# Side-chain changes in a minibinder against a STAS domain-containing protein

The target is a STAS domain-containing protein from an unclassified Streptomyces.

Target sequence: MANGWTVVEANEEVDMAFAPLVQAAVVRRLAEGQRHFVLDLCGTRFLDSMGLGMIVAITKHIKTGHGSLRIACADKWLLRVFSLGGLRHVYSFHDSVEQAIAQSPGTSTWPVRSATGHS

Starting binder sequence: PPPFPAGMSPAGRAELFRELHRRSNEAFRLGRRYHDAGDLERAERALREWRSYVIMMFEIEAAQ

Predicted structure:
Amino acid sequence: MANGWTVVEANEEVDMAFAPLVQAAVVRRLAEGQRHFVLDLCGTRFLDSMGLGMIVAITKHIKTGHGSLRIACADKWLLRVFSLGGLRHVYSFHDSVEQAIAQSPGTSTWPVRSATGHS
Amino acid sequence: PPPFPAGMSPAGRAELFRELHRRSNEAFRLGRRYHDAGDLERAERALREWRSYVIMMFEIEAAQ
Repeated sequence: MANGWTVVEANEEVDMAFAPLVQAAVVRRLAEGQRHFVLDLCGTRFLDSMGLGMIVAITKHIKTGHGSLRIACADKWLLRVFSLGGLRHVYSFHDSVEQAIAQSPGTSTWPVRSATGHS
Repeated sequence: PPPFPAGMSPAGRAELFRELHRRSNEAFRLGRRYHDAGDLERAERALREWRSYVIMMFEIEAAQ
């Protein structure tokens, strides 16, 4: 863990063989009590449809566990892939893992604004 | 509704999924090559083809 973040490093190619492994790793760490994740795509050059499906799936798992997810990715091509998939604005995207973990999770949540404590 | 004929067997759907997956990967890699070369128009065209294949793949999985 780094500065309260659990960094999950993706492979150079995130495909059908590896996407389930990443998902299982996130689910396992949620079961261990971890809540705040950075998906490290900085070394990723290829992301197929199963990789996109994996990202959506871990988002649901993390939200159910009341956690948060940031993505480290500066590759402009991959950012276009996220944009076309409708996911570009769903996550905080960071140029590096170092930038993604610079602020502790206590100051970083989902981009959801809600009134607090109405009674 | 599924993106394939209602009578397609599970084996036929699996074969279609694998073919779409192969084509989506080819389109992704081509788009990246154009993007890295600065040909953003061809990159965008390849990315739209990639998305069409991916949507069909998700629809096949949703129908199962």

All structures and binding effects here are model predictions, and experiments might show something different.

Variant 1. Q: What happens when the binder receives Phe28→Leu, Arg29→Glu and Leu47→Met? A: The combination is predicted to be deleterious, so the starting design remains the running best. Leu28 keeps target Phe46 and Trp77 and reaches Asp48, but gives up target Leu47, Leu78 and Val81. Glu29 loses the salt bridge to target Glu13 and now shares its negative charge. Met47 keeps the partners of the leucine it replaces. The smaller side chain at 28 and the charge reversal at 29 are both plausible causes.

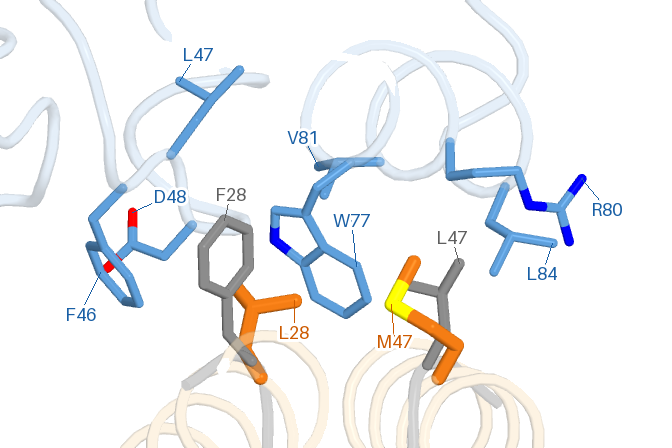
Phe28→Leu and Leu47→Met near target Phe46, Trp77, Val81 and Leu84, with old side chains gray, new ones orange and target residues blue. Here and below, any dashes link polar atoms that lie close in one sampled model; the discussion ignores those that don't recur across predictions.

Variant 2. Q: How does the binder fare with Arg29→Ile, His35→Gln and Val54→Asn? A: These mutations are predicted to be strongly deleterious. In the running best, Arg29 pairs with target Glu13, His35 rests against target Lys76 and Trp77, and Val54 meets target Ser49. The variant cannot be placed reliably on the target, so its contacts are unknown. Isoleucine cannot form a salt bridge, which may account for part of the loss.

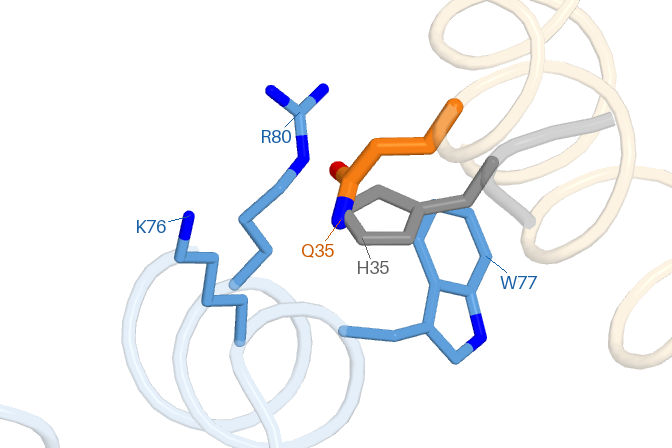
His35→Gln with target Lys76, Trp77 and Arg80.

Variant 3. Q: What do His21→Lys and Arg29→Tyr do to the binder? A: The pair is predicted to be strongly deleterious. His21 lies against target Met16 and Asp48 and hydrogen-bonds to the latter, whereas Lys21 only grazes target Met16 and Met50. Tyr29 retains target Phe46 but not the salt bridge to Glu13. Although binder Arg32 gains contact with target Arg45, loosening both sites on the first helix probably outweighs it.

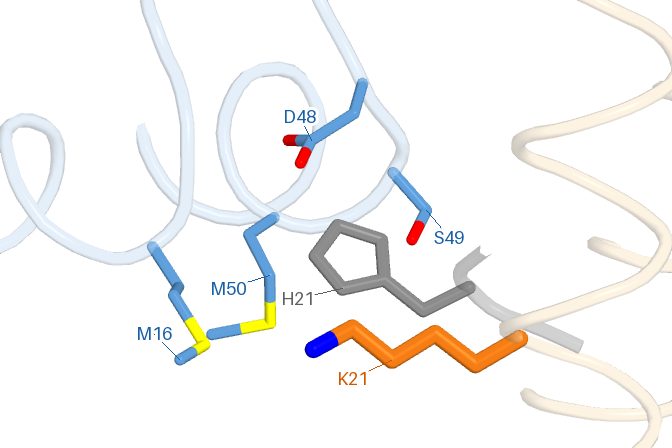
His21→Lys with target Met16, Asp48, Ser49 and Met50.

Variant 4. Q: What is the effect of Trp50→Tyr alone, in the binder's second helix? A: It is predicted to be neutral and is not carried forward. Trp50 touches target Leu52 and Val81. Tyr50 keeps Leu52, trades Val81 for Leu84 and hydrogen-bonds to the backbone of target Leu47. Elsewhere, binder Phe28 gains a backbone hydrogen bond to target Trp77, while binder His21 loses target Met16. The gains and losses appear to cancel.

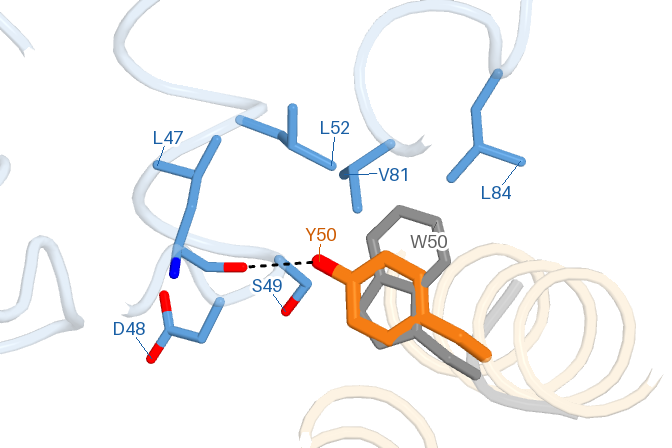
Trp50→Tyr with target Leu47, Leu52, Val81 and Leu84.

Variant 5. Q: What follows from Arg32→Leu and His35→Ser in the binder's first helix? A: Together they are predicted to be strongly deleterious. Arg32 normally forms a salt bridge with target Asp75 and a hydrogen bond to the backbone of target Arg45, and both original residues lean on target Trp77. No dependable binding arrangement emerges for the variant. Leucine cannot supply arginine's polar interactions and serine offers little surface, so either mutation could be responsible.

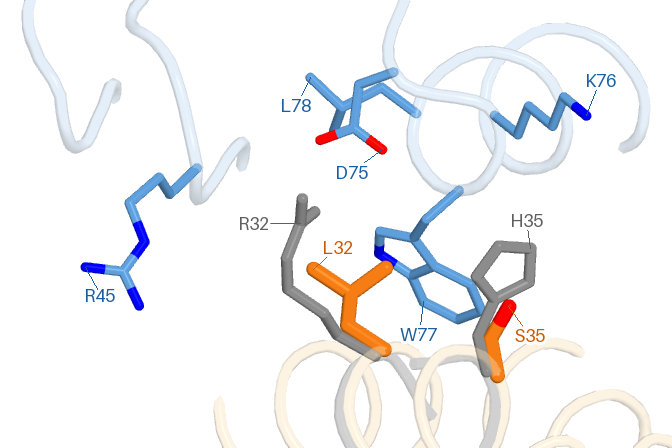
Arg32→Leu and His35→Ser, laid onto the earlier design's pose, with target Arg45, Asp75, Lys76 and Trp77.

Variant 6. Q: How does the binder respond to Arg29→Met by itself? A: This mutation is predicted to be deleterious. Methionine preserves the contact with target Phe46, but the salt bridge to target Glu13 disappears, and nothing else changes at the interface. This isolated change suggests that the positive charge matters here, which fits the outcomes of variants 1, 2 and 3.

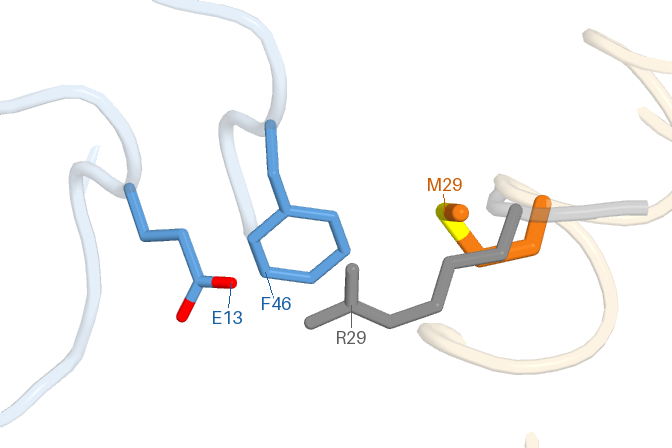
Arg29→Met with target Glu13 and Phe46.

Variant 7. Q: What about Met57→Gln, late in the binder's second helix? A: The change is predicted to be beneficial, and this variant becomes the running best. Met57 sits against target Ser49, while Gln57 only brushes it, so the contacts do not explain the gain. A polar amide may simply suit the surroundings of a serine better than methionine does.

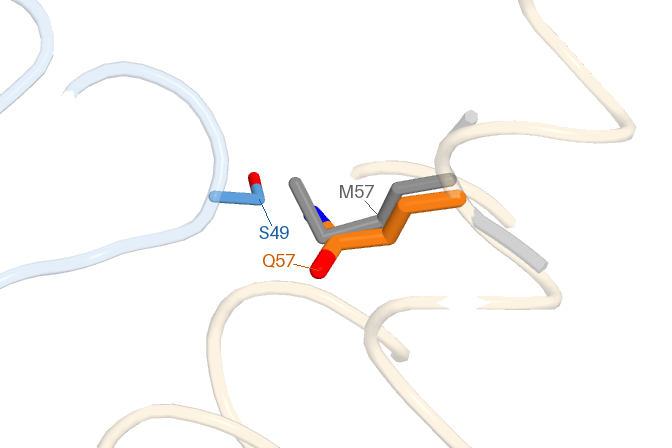
Met57→Gln with target Ser49.

Variant 8. Q: With Gln57 in place, what do Phe28→Tyr and Phe58→Val do to the binder? A: They are predicted to be deleterious and are dropped. Tyr28 hydrogen-bonds to target Trp77 and to the backbone of target Arg45 and Leu47, but loses target Leu78. Val58 no longer reaches target Ser49 as Phe58 does. The new bonds may not repay the cost of taking a hydroxyl out of water, or the shorter side chain at 58 may be to blame.

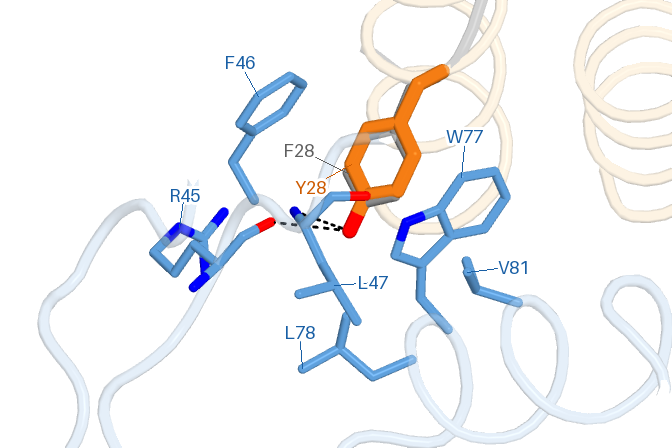
Phe28→Tyr with target Arg45, Leu47, Trp77 and Leu78.

Variant 9. Q: What happens when the binder combines Trp50→Tyr with Phe58→Trp? A: The pair is predicted to be beneficial, and both mutations join the running best. Tyr50 keeps target Leu52 and Val81 and hydrogen-bonds to the backbone of target Leu47. Where Phe58 simply touches target Ser49, Trp58 hydrogen-bonds to its backbone and lies against target Leu52. Binder Phe28 also gains a backbone hydrogen bond to target Trp77. Tyr50 alone is neutral in variant 4, which hints at Trp58 or the pairing, but Trp58 is not tested separately.

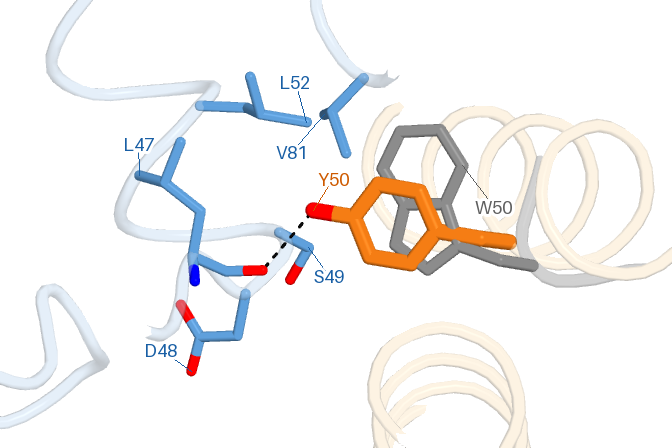
Trp50→Tyr with target Leu47, Ser49, Leu52 and Val81.

Variant 10. Q: How does the binder fare with Phe28→Trp? A: Tryptophan here is predicted to be deleterious. It hydrogen-bonds to the backbone of target Leu47, but loses target Leu78 and the backbone hydrogen bond to target Trp77. Nearby, binder Arg32 loses its hold on target Arg45. The larger ring seems to fit this site less well than phenylalanine and to disturb its neighbour.

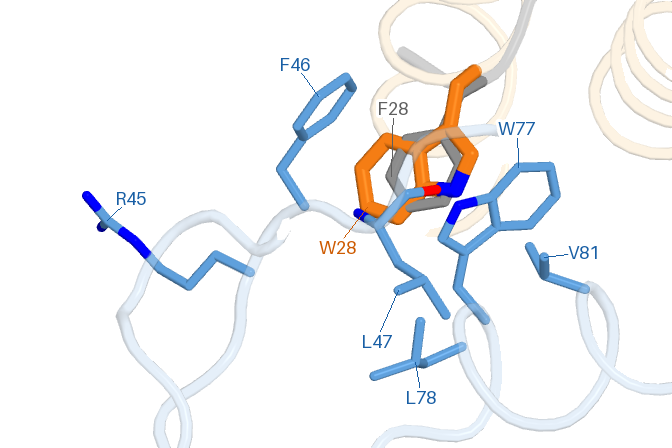
Phe28→Trp with target Arg45, Phe46, Leu47, Trp77 and Leu78.

Variant 11. Q: What comes of Arg32→Lys, Tyr50→Asp and Val54→Thr in the binder? A: The set is predicted to be strongly deleterious. The original residues engage target Arg45, Asp75 and Trp77 from position 32, target Leu47, Leu52 and Val81 from 50, and target Ser49 from 54. The variant's placement is too uncertain to describe. Lysine keeps the charge but lacks arginine's broad hydrogen-bonding group, and aspartate would bring a charge to a hydrophobic patch, so there is more than one likely cause.

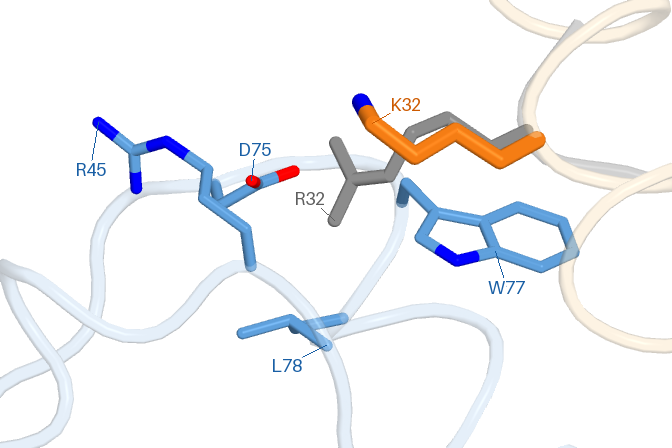
Arg32→Lys with target Arg45, Asp75, Trp77 and Leu78.

Variant 12. Q: What is the effect of binder mutations Phe17→Leu, Asn25→Thr and Leu47→Ile? A: They are predicted to be deleterious. Leu17 loses a faint touch on target Ser49 and Met50. Thr25 still meets target Phe46, and Ile47 still meets target Trp77, Arg80, Val81 and Leu84, though binder Phe28 loses its backbone hydrogen bond to Trp77. These small shifts explain little. Threonine and isoleucine branch close to the backbone, which might suit the helices less well.

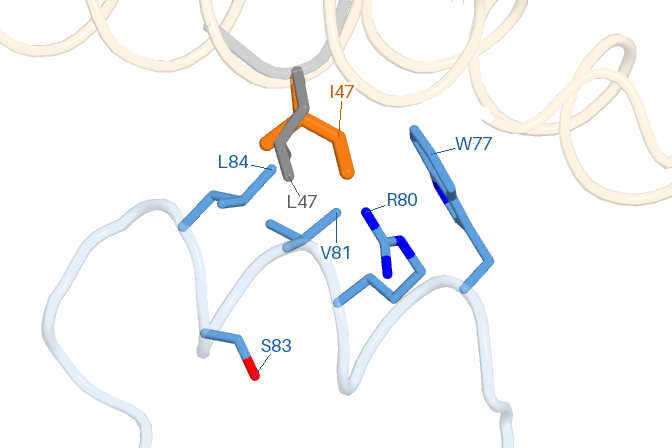
Binder Leu47→Ile with target Trp77, Arg80, Val81 and Leu84.

Variant 13. Q: What does Ala46→Glu do in the binder's second helix? A: It is predicted to be neutral, leaving the running best unchanged. Neither residue makes a lasting contact with the target, which probably explains why the added size and charge are tolerated.

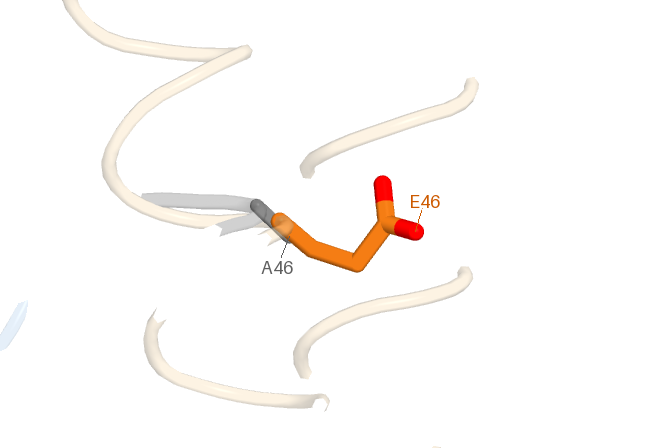
Ala46→Glu, with no target residue close enough to be drawn.

Variant 14. Q: How does the binder respond to Phe28→Leu with Arg51→Trp? A: The net effect is predicted to be neutral, and neither is kept. Leu28 again loses target Leu47, Leu78 and Val81, and binder Trp58 loses its hydrogen bond to target Ser49. Arg51 touches only target Leu84, whereas Trp51 also covers target Leu52, Val81, Gly85 and Leu87 and hydrogen-bonds to the Val81 backbone. A gain at 51 may be offsetting a loss at 28.

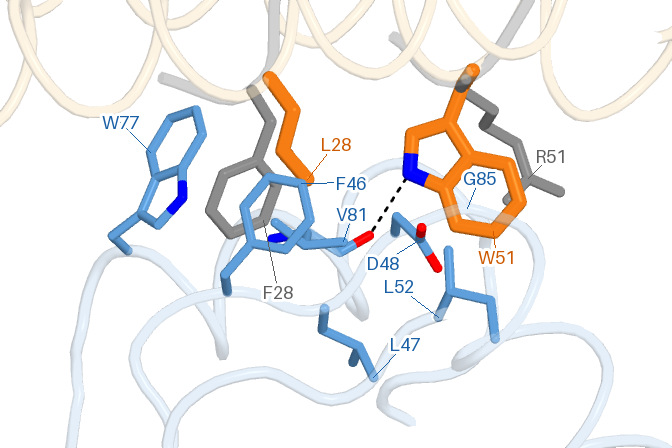
Phe28→Leu and Arg51→Trp with target Phe46, Leu52, Trp77, Val81 and Gly85.

Variant 15. Q: What follows from Glu44→Asp, Leu47→Ala and Arg51→Leu along the binder's second helix? A: The combination is predicted to be beneficial and becomes the running best. Asp44 keeps the salt bridge to target Arg80 and adds target Leu84. Ala47 retains target Trp77 but releases Arg80, Val81 and Leu84, while Leu51 extends from target Leu84 to Gly85. Binder Phe28 loses target Leu47 and Val81, so those contacts seem dispensable here. Shorter side chains and an uncharged residue beside target Leu84 may improve the fit, but no single mutation can take the credit.

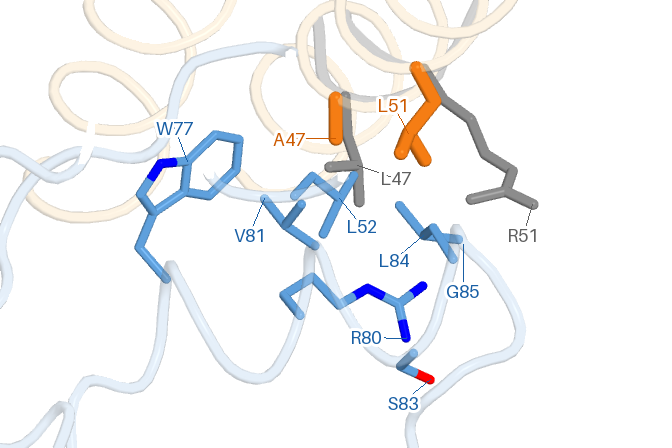
Binder Leu47→Ala and Arg51→Leu with target Trp77, Arg80, Val81, Leu84 and Gly85.

Variant 16. Q: What do His21→Phe and Glu26→Arg do in the binder's first helix? A: They are predicted to be neutral and are not carried forward. Phe21 stays against target Met16 and Asp48 without histidine's hydrogen bond, and position 26 has no consistent target contact before or after. Set beside variant 3, this suggests that a ring at 21 may matter more than the hydrogen bond.

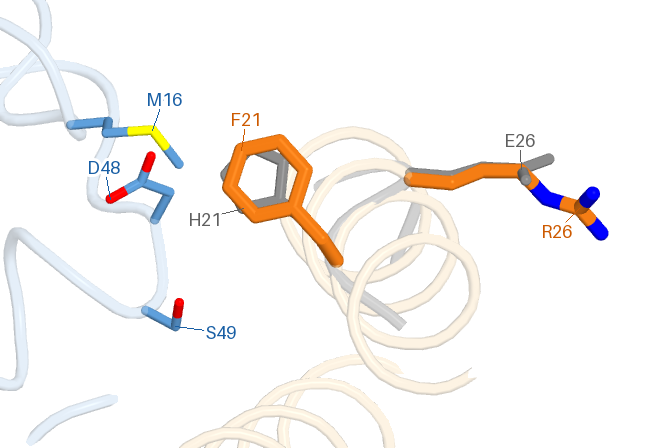
His21→Phe and Glu26→Arg with target Met16, Asp48 and Ser49.

The overall best is variant 15, which carries Glu44→Asp, Leu47→Ala, Trp50→Tyr, Arg51→Leu, Met57→Gln and Phe58→Trp. It is predicted to be far better than the starting design, and its interface is modelled with confidence.

Final binder sequence: PPPFPAGMSPAGRAELFRELHRRSNEAFRLGRRYHDAGDLERADRAAREYLSYVIMQWEIEAAQ

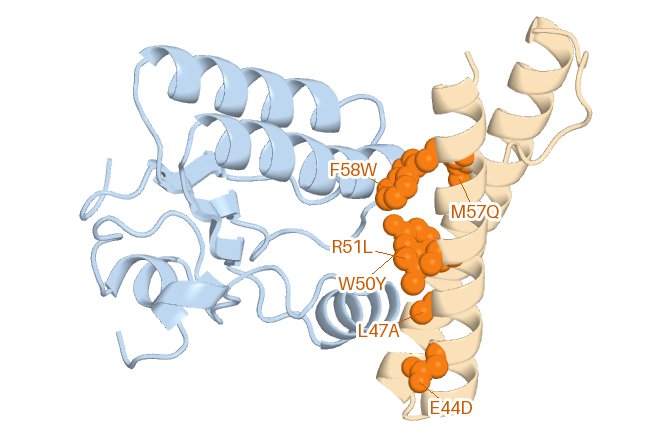
The whole final complex, with the target pale blue, the binder pale orange and side chains that differ from the start as orange spheres.

On the binder's first helix, the predictions favor arginines at 29 and 32, facing target Glu13 and Asp75. The evidence is most direct for Arg29, since Arg32 changes only alongside other residues. They favor phenylalanine at 28, against target Phe46, Trp77 and Leu78, and a ring at 21 against target Met16 and Asp48. Binder Asn25 and His35 complete this face, though neither is tested alone.

On the second helix, the predictions favor aromatic side chains that can also hydrogen-bond to the target's backbone: Tyr50 to target Leu47, and Trp58 to target Ser49. Glutamine is preferred to methionine at 57, and in the final model it hydrogen-bonds to target Ser49, which binder Val54 also touches. Binder Asp44, Ala47 and Leu51 are favored as a group, offering an acid to target Arg80, a small side chain to Trp77 and a hydrophobic one to Leu84.

The predictions argue against removing the binder's positive charge at 29 or enlarging 28 to tryptophan. Less directly, because the mutations come in combinations, they argue against replacing Arg32 or His35, placing lysine at 21 or aspartate at 50, and shrinking 28 or 58.